Design review of a nanobody against a DUF4391 domain-containing protein

The target is a DUF4391 domain-containing protein from Clostridiaceae.

Target sequence: MFNLPPDYEVNKKFDIKMFTTSQLTPKEKKYFKDNVVQIELKYQITGEDIASFIDEEHNCQAIMFFEVEVKDLKSAKTIGEIIQRVVKPLVVIRFFDFKGMERYCFAYKRLNKLDNTQIVIDEIIFTPISSIFLQNETKELISKYLDFDEVKNKVNKLFFYYEMFSKAAVISNRAYFFGYRGVLSSNIFYDLDTMKLLTRLFREIEGFEREKSIANTTAEKAQINMKIKNTIDKINKLTE

Starting nanobody, numbered sequentially along the chain: EVQLVESGGGLVQAGGSLRLSCVASGIILDGYWTAWYRQPPGNERDWVATINGGSTSYADSVKGRFTVSRDNAKNTLYLQMNSLEPEDTATYYCWDMLSNIWGQGTLVTVSS

Folding the sequences together gives this model.
Amino acid sequence: MFNLPPDYEVNKKFDIKMFTTSQLTPKEKKYFKDNVVQIELKYQITGEDIASFIDEEHNCQAIMFFEVEVKDLKSAKTIGEIIQRVVKPLVVIRFFDFKGMERYCFAYKRLNKLDNTQIVIDEIIFTPISSIFLQNETKELISKYLDFDEVKNKVNKLFFYYEMFSKAAVISNRAYFFGYRGVLSSNIFYDLDTMKLLTRLFREIEGFEREKSIANTTAEKAQINMKIKNTIDKINKLTE
Amino acid sequence: EVQLVESGGGLVQAGGSLRLSCVASGIILDGYWTAWYRQPPGNERDWVATINGGSTSYADSVKGRFTVSRDNAKNTLYLQMNSLEPEDTATYYCWDMLSNIWGQGTLVTVSS
Repeated sequence: MFNLPPDYEVNKKFDIKMFTTSQLTPKEKKYFKDNVVQIELKYQITGEDIASFIDEEHNCQAIMFFEVEVKDLKSAKTIGEIIQRVVKPLVVIRFFDFKGMERYCFAYKRLNKLDNTQIVIDEIIFTPISSIFLQNETKELISKYLDFDEVKNKVNKLFFYYEMFSKAAVISNRAYFFGYRGVLSSNIFYDLDTMKLLTRLFREIEGFEREKSIANTTAEKAQINMKIKNTIDKINKLTE
Repeated sequence: EVQLVESGGGLVQAGGSLRLSCVASGIILDGYWTAWYRQPPGNERDWVATINGGSTSYADSVKGRFTVSRDNAKNTLYLQMNSLEPEDTATYYCWDMLSNIWGQGTLVTVSS
């Protein structure tokens, strides 16, 4: 998993019911129990080699890397949202099923300023479903850009995690932006506000593509294509 | 140096109550997962209850009888155990997610 240093290995299996906390509805608890086969904390980046980040909205003393076996990867989006809500540290989740398929989940989240016991998920990303065993472009891009040594921003755990998050967003949306390799190779990942803008712009493209798929007229599609082009131009300008 | 020290175990009659404490030093039990586990004689260590920022979860075998709580001012995790049964006989451990550290354990024996 991301060629993480062995010193960060944990390999702790969790009882599934630990995650069905009092904050979950009965429907969410049932869904979680019905679809999750196993939860394991594989790695935990701790210590101060990559500094902790603590302020009024963040308590980032660890980055946790979970492996979660599910009955079917169709459940991963709901299960991932539950786990990201109930586990306070920065969390990366590798979902997999018995069919040999996988998908990663990342979330940028913060503490609610009025109630530090509550987590606000600002953004959540799921990578495309891909084969564990067969070579594929998603796996190659993840290895090339998200491996531990390839994540360049080691100023603190929040910036390290958000570089992983932002790169995962670019990889997940690469079908909408042919220049995605230029973005992945760029130096924009040292600035948090730029990374947040980048992920927002990719989300805008995804939204416009969905609007276009349901548009009824050539004129409507042409207007949407112009919005997409303008968003692409903004991304290109950030990476120059 | 991170330490977790459990106390409050002992011998109790079935139907009775006990309150376990886990005092942390070298870390603050603020907002990360902390949990109680138990190891019955001759068995593996089983999860009992978890608390994270006011949210709680319980194993089915203890739900409604046990209550986990945390006092942040005392940096202490508690387990209130009511309506105790002989099957609750075990060494009880606290665990902290951030440090991945266990306490030494405290023995609870429930006699019929």

Every structure here, and every verdict on whether a change helps or hurts binding, is computed rather than measured.

The first design is Y32I+G53N+S55G. In the binder, Y32 of CDR1 lies against target N59, Q61 and P89 and hydrogen-bonds to the backbone of N59 and Q61. In CDR2, G53 grazes target T117 and S55 hydrogen-bonds to target Q23. Taken as a set, the changes appear to favor predicted binding, and this becomes the parent sequence. N53 now rests against target K88 and I119 and bonds to the T117 backbone, while binder N52 takes over the bond to Q23. Since I32 and G55 make little contact, N53 is a plausible source of the gain, though it is not tested alone here.

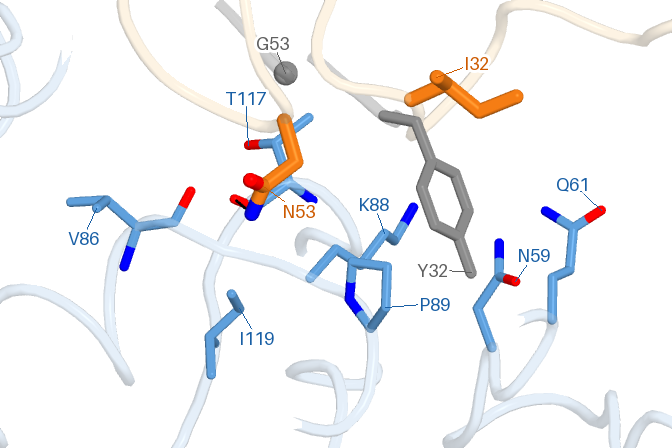
Y32I+G53N near target N59, Q61, K88 and T117, with old side chains gray, new ones orange and target residues blue. Dashes in these pictures mark polar contacts in a single prediction; a bond that most other predictions lack is treated as absent in the text.

G31E+N52L alters binder G31, which skims target K88, and N52, which bonds to target Q23 and the V86 backbone. Think of the pair as a predicted upgrade to binding, and both are carried forward. L52 settles among target F19, T21, V86 and V87, while E31 stays peripheral. Binder W33 shifts from target V86 and V87 to F14 and F66, and binder I32 reaches target P89. Leucine probably suits this largely nonpolar patch better than an amide does, although E31 may contribute.

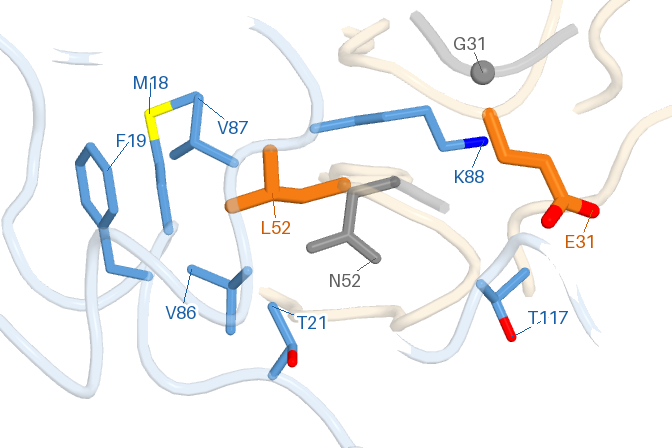
G31E+N52L with target F19, T21, V86, V87 and K88.

G55Y+N100I replaces two lightly engaged binder residues, G55 beside target T21, S22 and Q23, and N100 of CDR3 near target V10 and K12. As a result, modelled affinity decreases sharply, and the parent sequence stands. Y55 leans on target T21 and Q23, but I100 finds no stable partner. The binder also loses the N53 backbone bond to target Q23 and contacts with target P89 and F66. The tyrosine may displace its neighbors, but either change could be responsible.

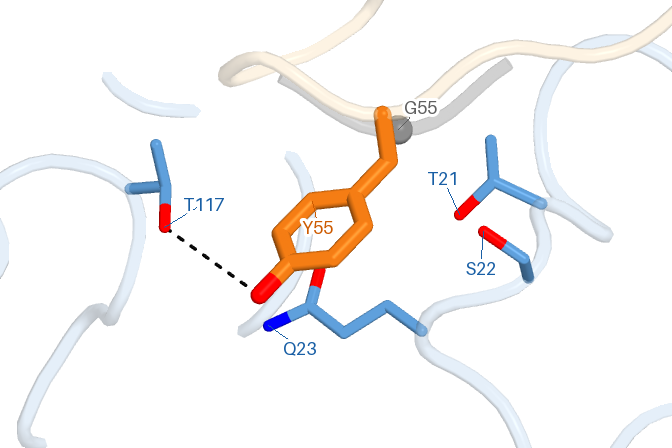
G55Y beside target T21, S22 and Q23.

In L52F+G54R+N100S, binder L52 starts among target F19, T21, V86 and V87, while G54 only brushes target Q23 and T117, and N100 target V10 and K12. These changes are expected to lower affinity greatly and are dropped. R54 forms a salt bridge with target D115, and E31 gains bonds to target N59 and Q61. However, F52 keeps only T21 of the leucine's partners while adding target M18, and binder W33 loses target F14. New polar contacts seemingly cannot repay disturbed nonpolar packing.

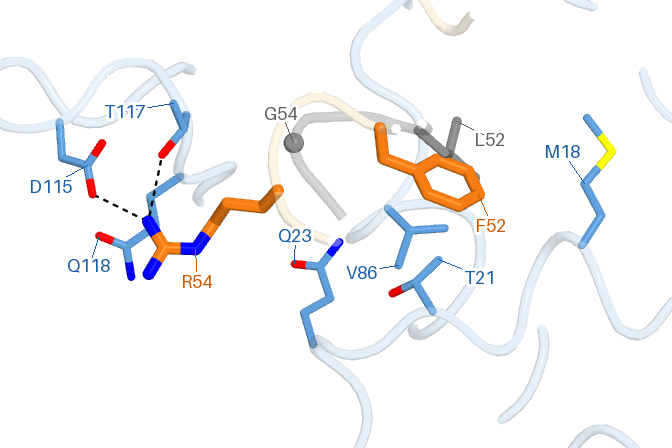
L52F+G54R with target M18, T21, D115 and T117.

T56S+N100V changes binder T56, whose backbone hydrogen-bonds to target S22, along with the lightly engaged N100. Taken together, they appear to disfavor binding strongly in the model, and neither is kept. S56 retains the backbone pairing with S22, V100 meets target V10, and E31 gains a salt bridge to target K88. These contacts do little to explain the drop. N100 has now been replaced in three much poorer designs, so it may support its own loop, but none isolates it.

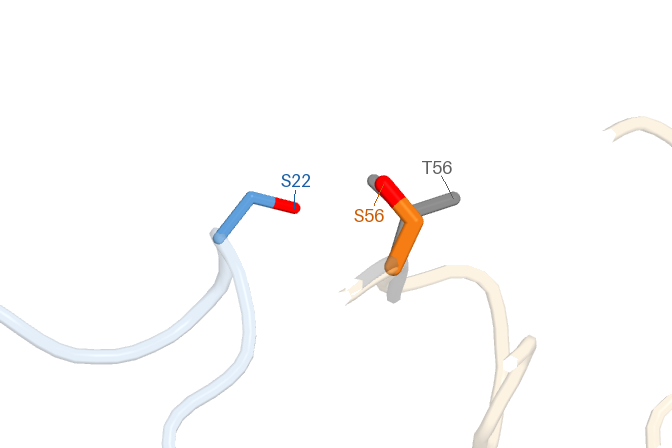
T56S next to target S22.

M97G removes a CDR3 side chain that lies against target F14, L41 and M64. Think of it as an upgrade to computed binding, and it joins the parent sequence. G97 preserves the backbone bond to target Q44, and binder W33 now reaches target M64, although L52 loses target V87. The methionine may have competed with the tryptophan for the same hydrophobic surface, or glycine may let the loop relax.

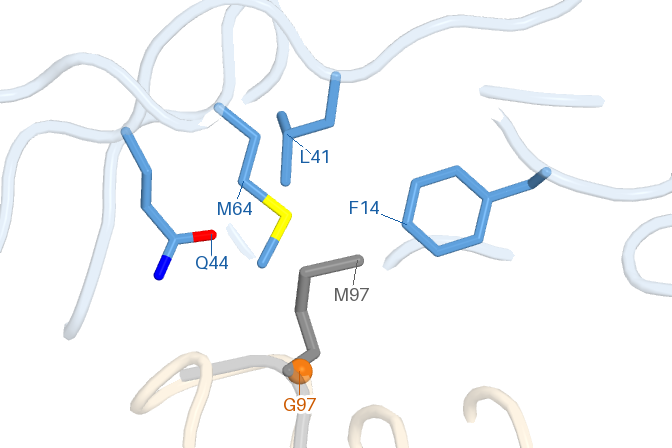
M97G with target F14, L41, Q44 and M64.

L98G+S99V continues along CDR3, where L98 contacts target Q61 and bonds through its backbone to target Q44, which S99 just grazes. With these changes, predicted affinity falls steeply, so the parent sequence is retained. The Q44 bond survives, but the Q61 contact goes and V99 adds almost nothing. Losing the leucine's packing, or loosening the loop with consecutive glycines, could account for this.

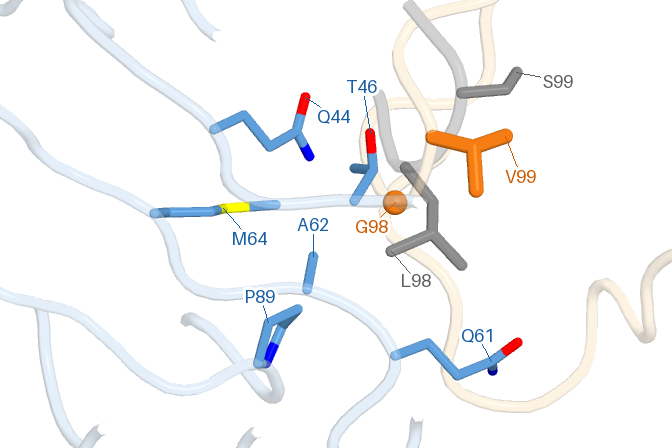
L98G+S99V near target Q44, T46 and Q61.

N53Q+G54Q+S57I reworks CDR2. Binder N53 sits against target V86, K88, T117 and I119 and bonds to the T117 backbone, and G54 makes little contact. Binder S57 touches target M18 and T21 and bonds to the M18 backbone. The combination is expected to lower affinity severely and is set aside. No reliable bound arrangement emerges, so crowding by the larger side chains is only a guess.

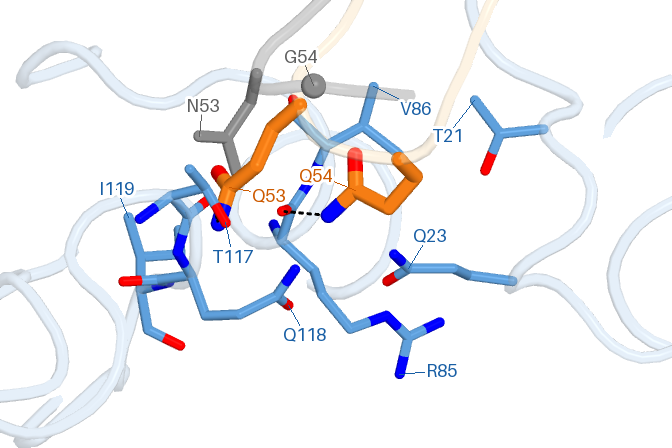
N53Q+G54Q with target Q23, V86, T117 and I119.

S57W changes only the binder serine that bonds to the backbone of target M18. Taken on its own, it appears to disfavor predicted binding heavily, and serine stays. The model cannot place this binder with confidence. A small hydroxyl tucked against the target's main chain probably leaves no room for an indole ring.

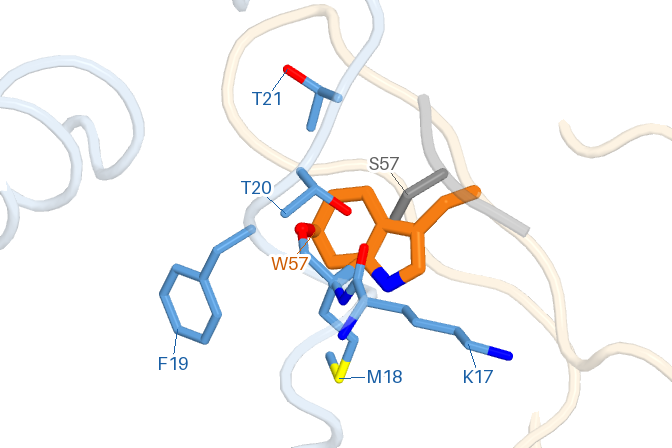
S57W beside target K17, M18 and T21.

G54R+S57R puts arginines at binder G54, loosely next to target Q23 and T117, and S57, against target M18 and T21. Think of this as a major downgrade to modelled binding, and it is not adopted. The docking is again uncertain. Bulk at position 57 remains a suspect, and added positive charge near target K17 may be unwelcome too.

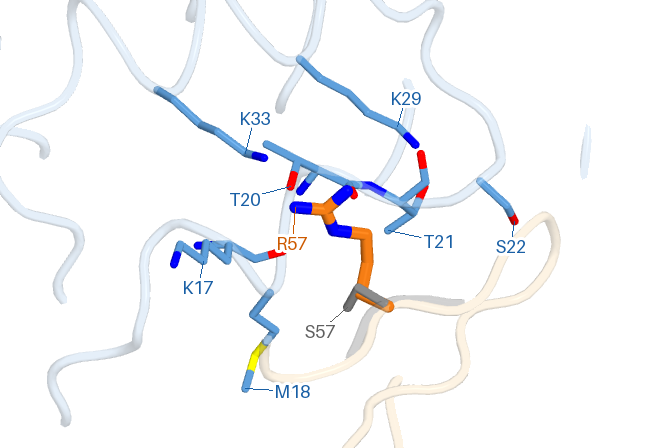
S57R overlaid on the parent's pose, with target K17, M18, T21 and K29.

N53L swaps the binder amide that bonds to the target T117 backbone for a hydrocarbon of similar size. As a result of N53L, computed affinity decreases sharply, and asparagine is kept. L53 still contacts target V86, K88, T117 and I119 and keeps its backbone bond to target Q23, but the T117 hydrogen bond is gone. That suggests this site needs the polar bond as well as a matching shape.

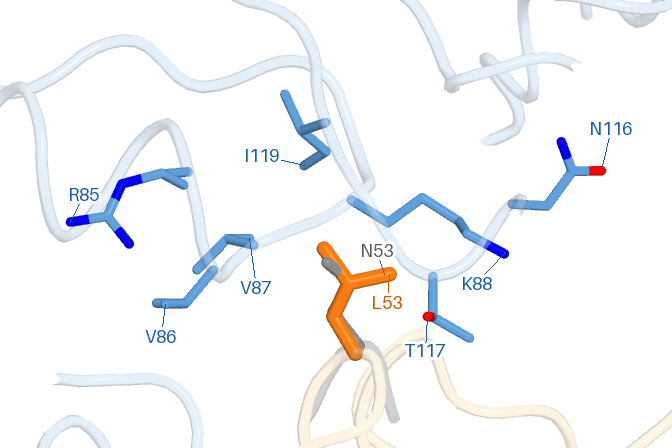
N53L among target V86, K88, T117 and I119.

W33E replaces the CDR1 tryptophan that covers target F14, M18, F19, L41, M64 and F66. This change in the binder is expected to lower affinity for the target drastically and is discarded. There is no dependable model of the complex. A short, charged side chain would likely leave this hydrophobic pocket unfilled and be costly to bury.

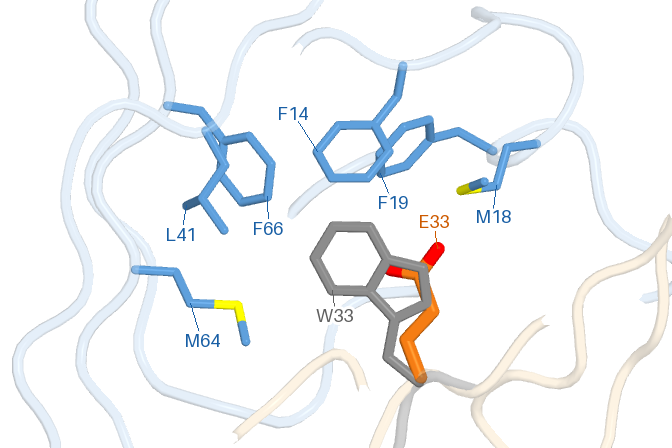
W33E overlaid on the parent's pose, with target F14, M18, F19, L41, M64 and F66.

W33F+N53F+G54M alters the same tryptophan, together with binder N53, bonded to target T117, and its lightly engaged neighbor G54. As a group, they appear to disfavor predicted binding strongly, leaving the parent sequence in place. F33 holds target F14, M18, F19 and M64 but misses L41 and F66. F53 and M54 make new contacts, including backbone bonds to target V86 and T21 respectively, yet the T117 bond is lost. Both the smaller ring at 33 and the missing amide at 53 may matter.

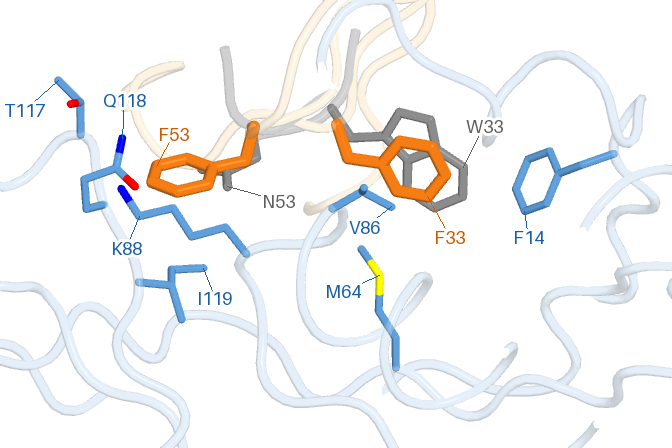
W33F+N53F with target F14, M64, K88, T117 and I119.

N53T+T56S makes conservative swaps at binder residues bonded to target T117 and S22. Think of it as a large predicted downgrade, with neither change retained. S56 maintains the bonding to S22, while T53 bonds to the backbone of target V86 and K88 instead of T117. Binder W102 also loses target K12. The substitute bonds may not be equivalent, though T56S, present in an earlier poor design, could share the blame.

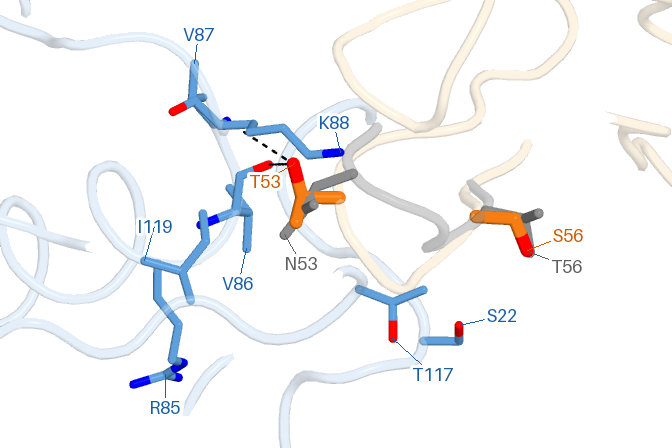
N53T+T56S with target S22, V86, K88 and T117.

N53S+S99Y shortens the binder side chain that reaches target T117 and I119 and enlarges S99, which skims target Q44. As a result, modelled affinity decreases, though less steeply than in the preceding design, and the parent sequence is unchanged. S53 bonds to the backbone of target V86 and K88 but gives up T117 and I119, and Y99 hardly engages. The missing T117 bond is again a likely cost.

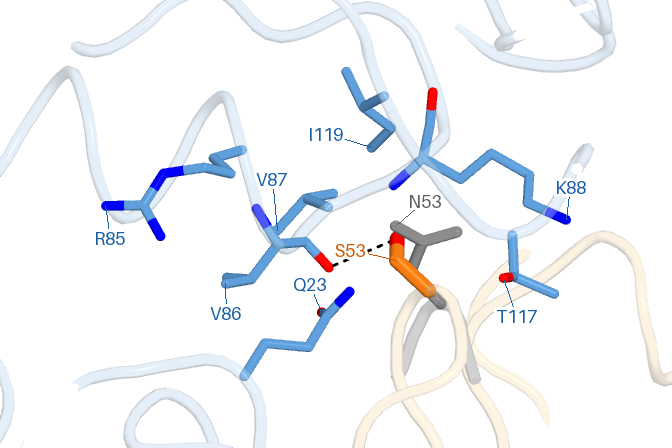
N53S near target V86, K88, T117 and I119.

I32V+T50R+S57N changes binder I32, against target K88 and P89, and binder T50 and S57, both against target M18. The changes are expected to lower affinity greatly and are not taken up. No trustworthy placement is found, so the cause is unresolved, though arginine and asparagine could both crowd M18.

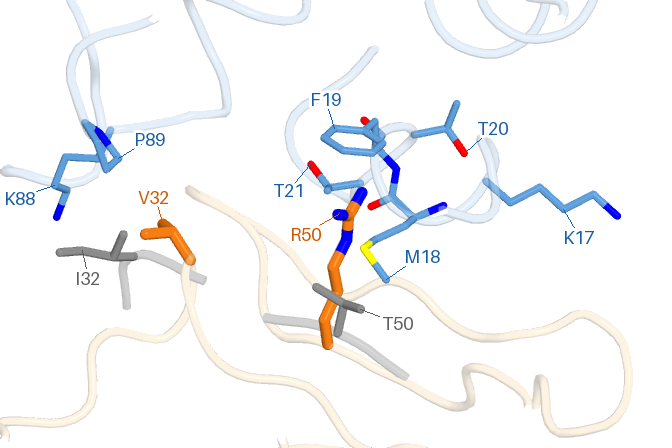
I32V+T50R overlaid on the parent's pose, with target M18, K88 and P89.

The best design overall carries G31E+Y32I+N52L+G53N+S55G+M97G. Its interface is modelled with confidence, and it is predicted to bind far better than the starting nanobody.

Its sequence: EVQLVESGGGLVQAGGSLRLSCVASGIILDEIWTAWYRQPPGNERDWVATILNGGTSYADSVKGRFTVSRDNAKNTLYLQMNSLEPEDTATYYCWDGLSNIWGQGTLVTVSS

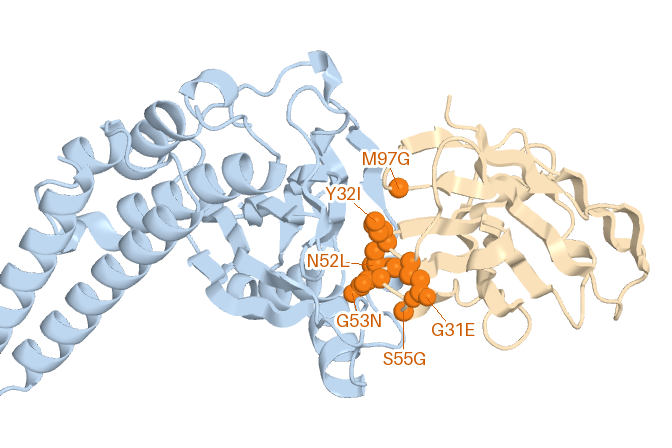
The whole final complex, with the target pale blue, the binder pale orange and side chains that differ from the start as orange spheres.

The predictions favor a binder with a hydrophobic center and precisely placed hydrogen bonds around it. Tryptophan at binder position 33 spans the pocket of target F14, M18, F19, L41, M64 and F66, and glycine at 97 serves better than methionine beside it. Leucine at 52 covers target F19, T21 and V86. Asparagine at 53 and serine at 57 bond to the target backbone at T117 and M18, while the binder backbone at T56, G97 and L98 holds target S22 and Q44. Binder W47, D60, W95 and W102 add contacts along target K12 to M18, including a salt bridge from D60 to K17, but their importance is untested.

The clearest things to avoid, each predicted from a single change, are an acidic residue at binder position 33, a bulky one at 57, and trading the amide at 53 for a hydrocarbon. Enlarging T50, L52, G54 or G55, or replacing T56, L98, S99 or N100, is disfavored only in combination, so those warnings are less certain. On this target, the predictions favor preserving the pocket's fit and the existing backbone bonds over adding contacts at the rim.